# Substitutions in an antibody Fv modelled against a phosphopantetheine-containing protein

The starting design was an antibody Fv, modelled against a largely helical surface of a phosphopantetheine-containing protein from Bacillota. All structures and binding changes were computed, and none was measured at the bench.

Target: MDSVKIIRNFINENLITFNEDAAFTDEDDIFKLGFVNSLFAMKLLTFIENEFNIKVENEEMELSNFNSVSNIVGFIDRKIKNN

Starting design: VH: EVQLVQSGAEVKKPGESLKISCKGSGYTYTDYATGWVRQMPGKGLEWMGIIDNDDSGTRYSPSFQGQVTISADKSITTAYLQWSSLKASDTAMYYCARIDGNGNADYWGQGTLVTVSS VL: DIVMTQTPLSSPVTLGQPASISCRSSQSLVDDYGNRFLSWLQQRPGQPPRLLIYDVTSRASGVPDRFSGSGAGTDFTLKISRVEAEDVGVYYCMQSFLWPFTFGGGTKVEIK

Here is the predicted structure of the unmutated complex.
Amino acid sequence: MDSVKIIRNFINENLITFNEDAAFTDEDDIFKLGFVNSLFAMKLLTFIENEFNIKVENEEMELSNFNSVSNIVGFIDRKIKNN
Amino acid sequence: EVQLVQSGAEVKKPGESLKISCKGSGYTYTDYATGWVRQMPGKGLEWMGIIDNDDSGTRYSPSFQGQVTISADKSITTAYLQWSSLKASDTAMYYCARIDGNGNADYWGQGTLVTVSS
Amino acid sequence: DIVMTQTPLSSPVTLGQPASISCRSSQSLVDDYGNRFLSWLQQRPGQPPRLLIYDVTSRASGVPDRFSGSGAGTDFTLKISRVEAEDVGVYYCMQSFLWPFTFGGGTKVEIK
């Protein structure tokens, strides 16, 4: 399954609803845009670990790894490749 | 009224196991997370870890990763903190707190004093 | 991890006089919508912590208006306009922008 599509769908299902349009690009910073909050960030990390069978270490919990669809997918790809 | 009620004080010996509890009431449990905080005698507050009450996703602060287990049973609105083998250095006050969507610790339990000595 | 640095470590004050507590974060705690992930807790002697201020400036329920928060970006301040005997205790700033959440080292307010 396409990692970009999986991550995009998860974020869309968990948006703080301002409605409707969930119109963000894969490069948009979803935390800076205010679409997600601190509790969602933890839900996202749990989802990624389970879906892709990886572990996100405390040292890797930096905003630049998880603040956009593109950055999330890049992080996942790096973790899978280095396993 | 939102309340977090913790299990009572414990006096233990090194090497013993322990599981303490934090029962939340007065709120929709699965809308929040529960955090555990240690306060060593005369010291400040330290985050130990946090659990999402809905999906049980759990995060630990670096000093506590592998040292304790955090769990929750949403059917009885209760979170747990447990040690498989206590050390004297685990002597401390342990608090639970309700964590909202922005990470605010808006309600706190009364604390559980754990004393570990020979 | 985001480092939270509080000053002073101890703030002895005369009853009825103001107190001011500083907290600095190692990075910004603010998103583009202006949500600010900085809170202040009060811990009175022998008691659990209590939320005083969230979102930098918002008082939690039941918190007297002599407590006020201010700040932006990385520099934050808690002020008590007129210290009362019940305000004795330790005050902590806390960030909840990124896990792990982190506390400042605490500031002890005491009556001199």

Binder residues carry the prefix H: (heavy chain) or L: (light chain), and unprefixed residues belong to the target. Numbering runs sequentially along each chain and follows no antibody scheme.

In the starting model, H:I50 (CDR-H2) and L:F101 (CDR-L3) lay against M42. Also in CDR-H2, H:D52 formed a salt bridge with K43, while H:R59 paired with E49 and hydrogen-bonded to T46. H:G101 (CDR-H3) made main-chain hydrogen bonds with S38 and L39, and L:S96 (CDR-L3) added a backbone hydrogen bond to S38. Each mutant was built on and compared with the template, meaning the best design up to that point.

## Mutant 1

H:D31→E + L:F97→W was disfavored by the calculation. In the template, H:D31 (CDR-H1) only grazed L39, and L:F97 (CDR-L3) had no consistent partner. Both side chains grew, but the mutant could not be placed reliably on the target, and the old contacts did not explain the loss.

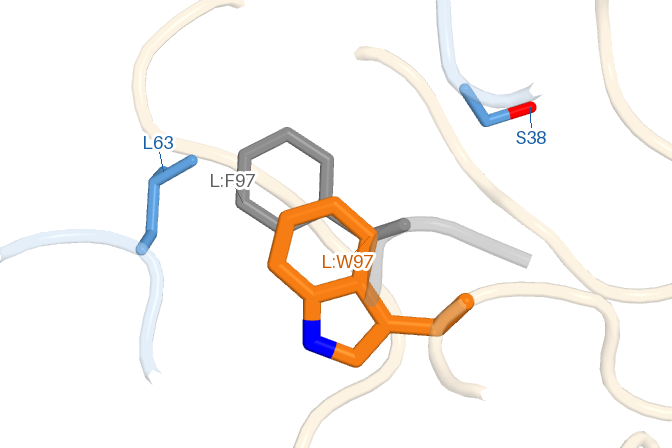
L:F97→W is shown with S38 and L63, with the old side chain in gray, the new one in orange and target residues in blue. Dashes in these pictures mark polar contacts in a single prediction; only those that persist from model to model count as bonds in the text.

## Mutant 2

H:G101→S + L:D31→N was predicted to impair binding. H:G101 had held the backbone of S38 and L39, whereas L:D31 (CDR-L1) made no stable contact. Replacing glycine can restrict a loop's shape, but without a dependable model of the complex, neither substitution could be blamed.

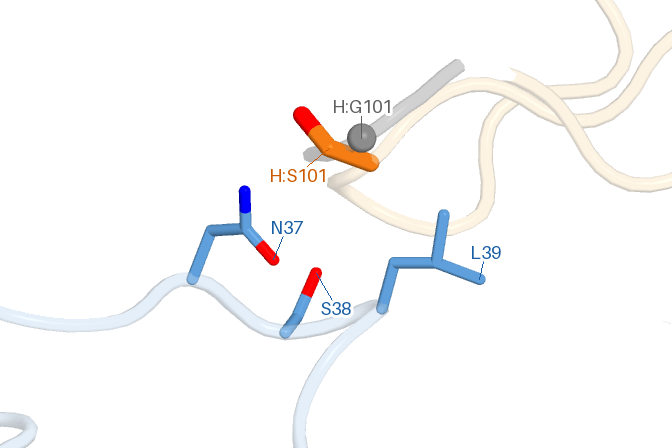
H:G101→S is shown with target residues N37, S38 and L39.

## Mutant 3

The mutant carrying H:R59→T + L:F37→Q was predicted to bind worse. Threonine is short and uncharged, so it probably could not replace the bonds from arginine to T46 and E49. However, L:F37 (CDR-L1), which had brushed S38, changed too, and the new binding geometry was uncertain.

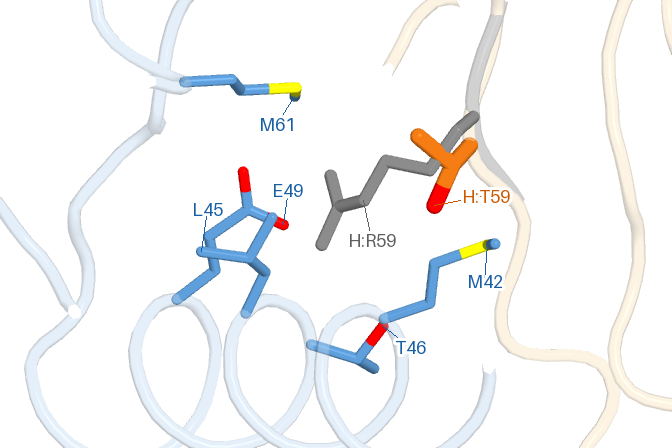
H:R59→T is overlaid on the template's pose, with M42, L45, T46, E49 and M61.

## Mutant 4

H:D31→S + H:G101→S was predicted to be damaging. The template residues had supplied a light touch on L39 and the main-chain bonds to S38 and L39, respectively; the serines could not be positioned with confidence. H:G101→S was a plausible common cause with mutant 2, although it was never tested alone.

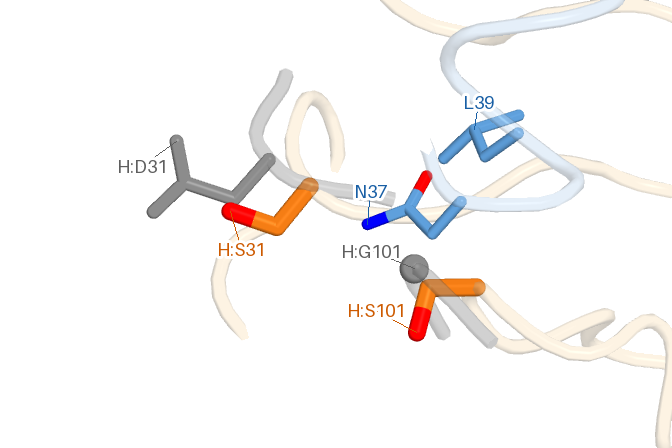
H:G101→S and H:D31→S appear with N37 and L39.

## Mutant 5

H:N102→S was predicted to be tolerated, with binding about unchanged, and the template was kept. This CDR-H3 asparagine had skimmed N37 and S38, and serine skimmed only S38. The amide therefore seemed to contribute little.

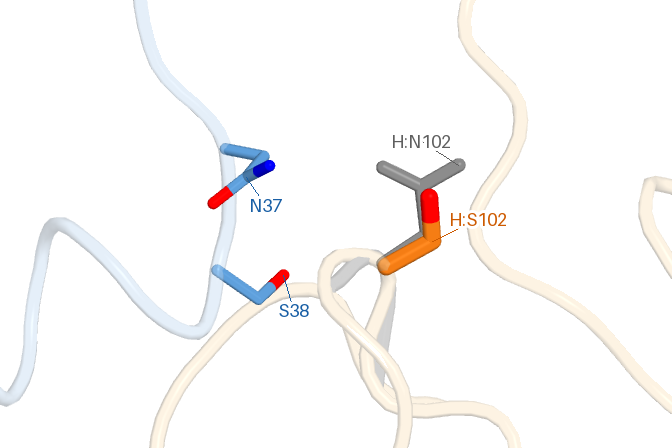
H:N102→S is drawn with N37 and S38.

## Mutant 6

With H:N102→V + L:Y33→D, the Fv was predicted to bind more weakly. Both original contacts were marginal: H:N102 with N37 and S38, and L:Y33 (CDR-L1) with K32. No trustworthy complex emerged, so the effect of a branched residue in CDR-H3 could not be separated from that of trading an aromatic ring for a charge.

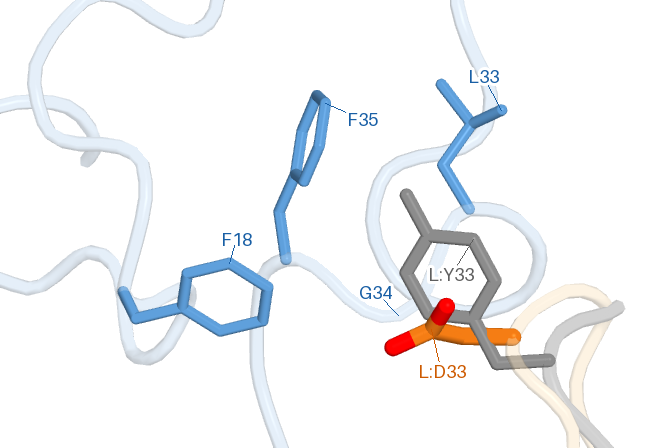
L:Y33→D is shown with target residues F18, L33, G34 and F35.

## Mutant 7

H:D100→G + L:F101→Y was predicted to bind worse. H:D100 (CDR-H3) had only just reached L39, while L:F101 rested on M42. A hydroxyl might suit that nonpolar contact poorly, or glycine might loosen the loop, but the mutant's placement was too uncertain to tell.

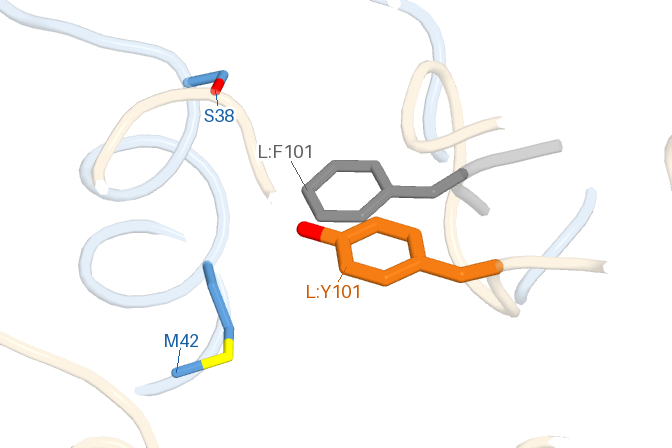
L:F101→Y appears with S38 and M42.

## Mutant 8

L:D31→S + L:D32→M was disfavored by the calculation. Neither CDR-L1 aspartate had engaged the target consistently, and their neutral replacements gave no reliable binding mode. The contacts offered no explanation.

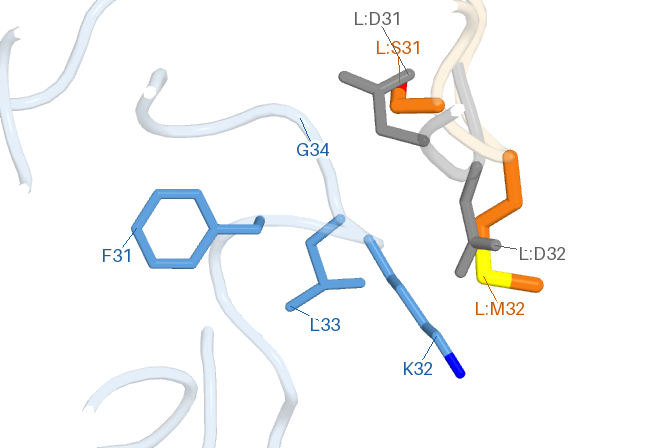
L:D31→S and L:D32→M are drawn with target residues F31, K32, L33 and G34.

## Mutant 9

H:G103→L was predicted to improve binding greatly, and this mutant became the template. Glycine at this CDR-H3 position had scarcely reached S38, whereas leucine packed against both S38 and L39. Further packing appeared between H:A33 and L39, H:D55 and K43, and L:Y33 and L63. The added hydrophobic side chain probably filled a gap beside the helix, helping loops from both chains settle onto the target.

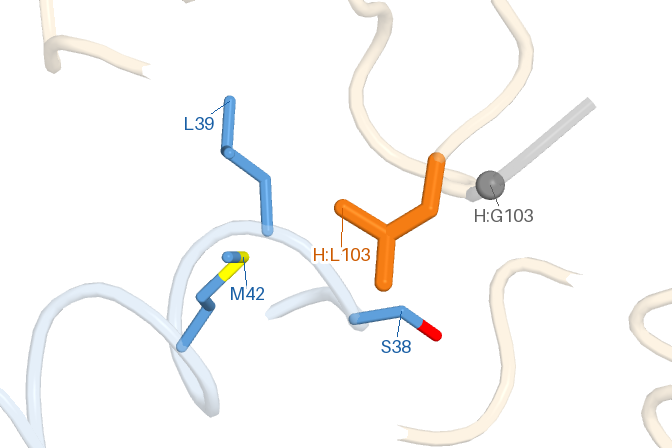
H:G103→L is shown with S38, L39 and M42.

## Mutant 10

L:D32→I was predicted to be severely damaging. The aspartate had lacked a regular partner on the target, and the isoleucine mutant had no well-defined placement. No lost contact at this position accounted for so large an effect.

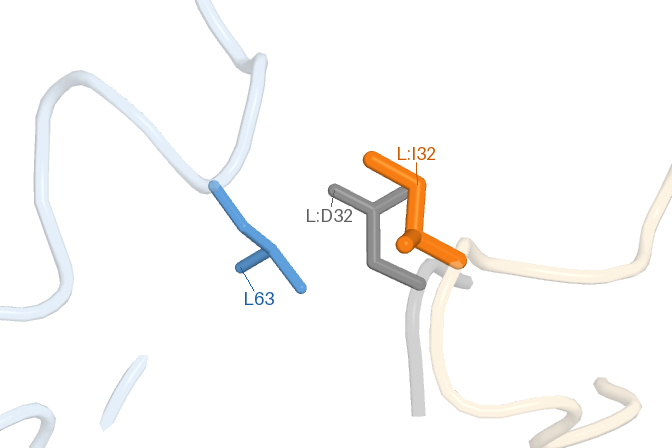
L:D32→I is overlaid on the template's pose, with target residue L63.

## Mutant 11

H:D52→R was strongly disfavored by the calculation. The aspartate had lain against K43 and formed a salt bridge with it. Arginine would put a long, positive side chain beside that lysine, making repulsion a likely cause, although no dependable model was obtained to confirm it.

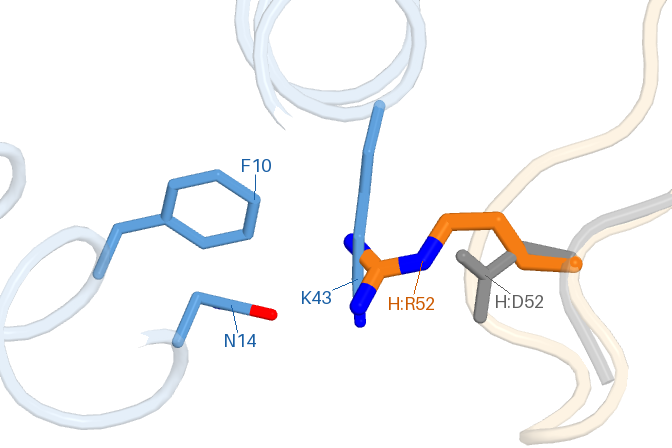
H:D52→R is superimposed on the template's pose, with F10, N14 and K43.

## Mutant 12

H:D52→Q + L:D32→I was predicted to bind better, and both substitutions were carried forward. Glutamine gave up the salt bridge but packed against L39 as well as K43, while H:D55 lost its own packing and salt bridge with K43. L:I32 now lay against E62, L63 and S64.

Added packing appeared to outweigh the lost ion pairs. Because L:D32→I alone had been strongly disfavored, its effect seemed to depend on the residue at H:52. H:D52→Q was not tested alone, so the gain belonged to the pair.

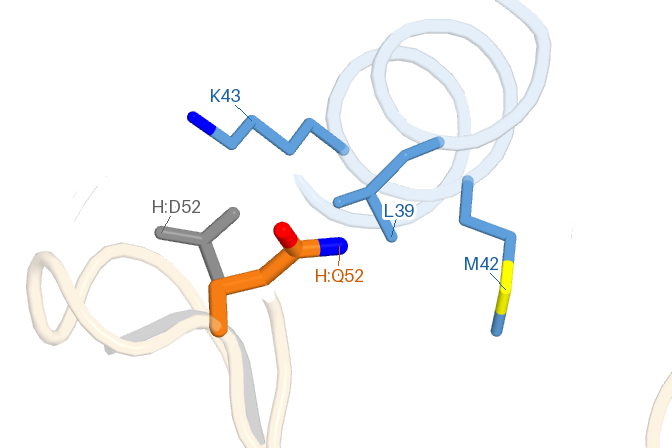
H:D52→Q is drawn with L39, M42 and K43.

## Mutant 13

H:Q52→F + L:I32→M was predicted to bind more tightly and became the template. Phenylalanine kept the contacts with L39 and K43 and extended them to M42 and T46. Methionine retained L63 and S64 but no longer reached E62. A broad nonpolar ring plausibly suited these successive turns of the helix, including the aliphatic stem of K43, though its share of the gain was not isolated.

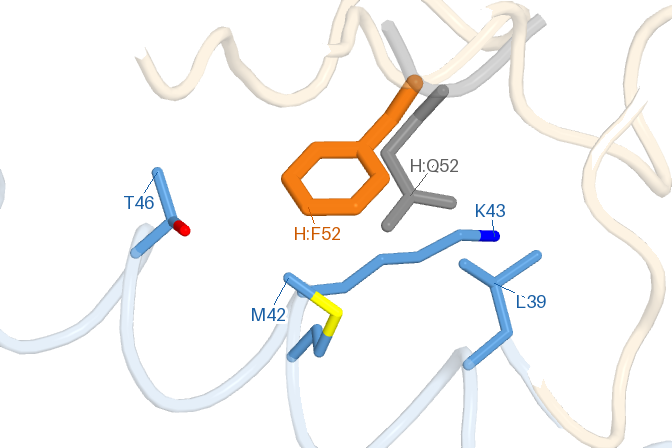
H:Q52→F appears with L39, M42, K43 and T46.

## Mutant 14

H:G101→Q + L:Y33→P was predicted to bind far worse. Glutamine preserved the main-chain bonds to S38 and L39, and added packing and a hydrogen bond with N37. In this template, L:Y33 had hydrogen-bonded to D29 and N67 and nestled against D29, F31, K32 and L63; proline merely grazed L63.

Packing was also lost between H:A33 and L39, L:D31 and L63, and L:M32 and S64, although H:R59 gained a contact with L45. Losing the tyrosine's ring and hydroxyl seemed the likelier cause, but the substitutions were not separated.

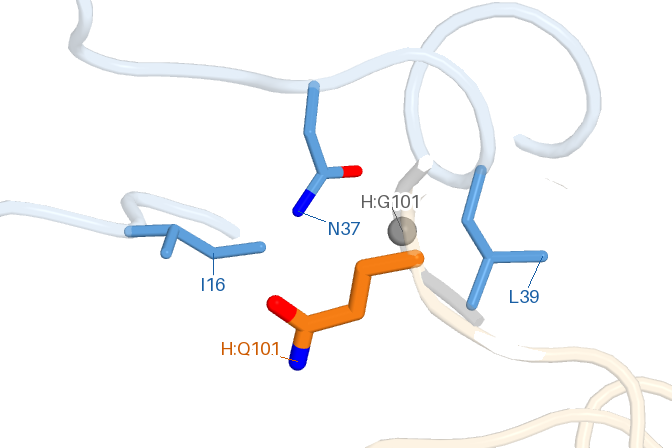
H:G101→Q is shown with I16, N37 and L39.

## Mutant 15

H:D31→S + L:D31→P was predicted to impair binding and was not retained. Serine brushed L39 much as H:D31 had, whereas proline lost the contact of L:D31 with L63. Its neighbors suffered too: L:M32 left S64, and L:Y33 lost its packing against D29 and its hydrogen bond to N67. L:L98 gained a contact with N58. The pattern suggested that proline had reshaped CDR-L1, without excluding a contribution from serine.

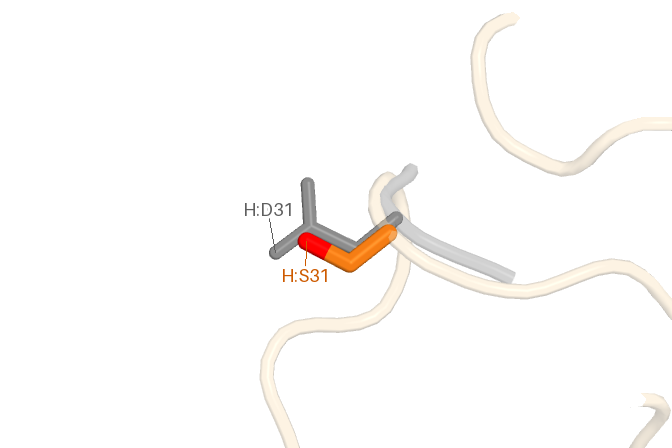
H:D31→S is shown with no target residue close enough to be drawn.

## The final design and what the target favors

Mutant 13 was the best design overall and was predicted to bind far better than the starting Fv, from which it differed by H:D52→F + H:G103→L + L:D32→M.

Final design: VH: EVQLVQSGAEVKKPGESLKISCKGSGYTYTDYATGWVRQMPGKGLEWMGIIFNDDSGTRYSPSFQGQVTISADKSITTAYLQWSSLKASDTAMYYCARIDGNLNADYWGQGTLVTVSS VL: DIVMTQTPLSSPVTLGQPASISCRSSQSLVDMYGNRFLSWLQQRPGQPPRLLIYDVTSRASGVPDRFSGSGAGTDFTLKISRVEAEDVGVYYCMQSFLWPFTFGGGTKVEIK

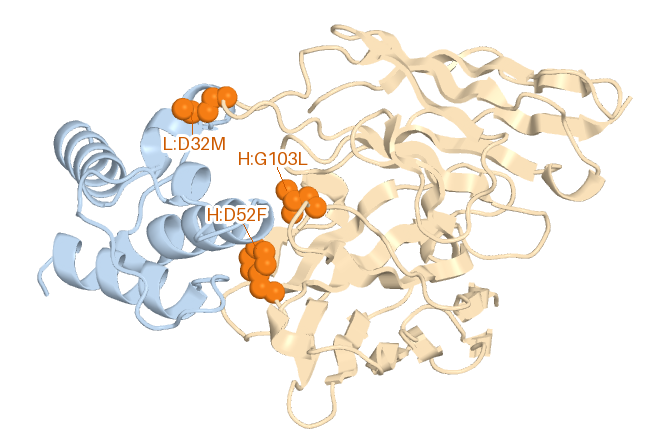
The whole final complex is shown with the target in pale blue, the binder in pale orange and the side chains that differ from the start as orange spheres.

The final interface was modelled with confidence, and the predictions favored nonpolar coverage of the helix running through S38, L39, M42, K43 and T46. Leucine at H:103 gave the only gain traced to a single substitution, and phenylalanine at H:52 spanned the same face. H:I50, L:W99 and L:F101 surrounded M42, H:A33 met L39, and L:F37 met S38. Polar anchors accompanied this packing: the H:G101 backbone bonded to S38 and L39, acidic H:D54 paired with K43, and the long, basic H:R59 reached T46 and E49.

At a second patch around L63, the favored arrangement had tyrosine at L:33 supplying both aromatic packing and hydrogen bonds, supported by L:D31 and L:M32, with L:L98 against M61. A hydrophobic residue at L:32 was favored only alongside H:L103 and a neutral residue at H:52.

The calculations argued against a positive charge at H:52, facing K43. Less directly, because the evidence came from paired substitutions, they also argued against proline at L:31 or L:33, serine at H:101 and a short, neutral side chain at H:59.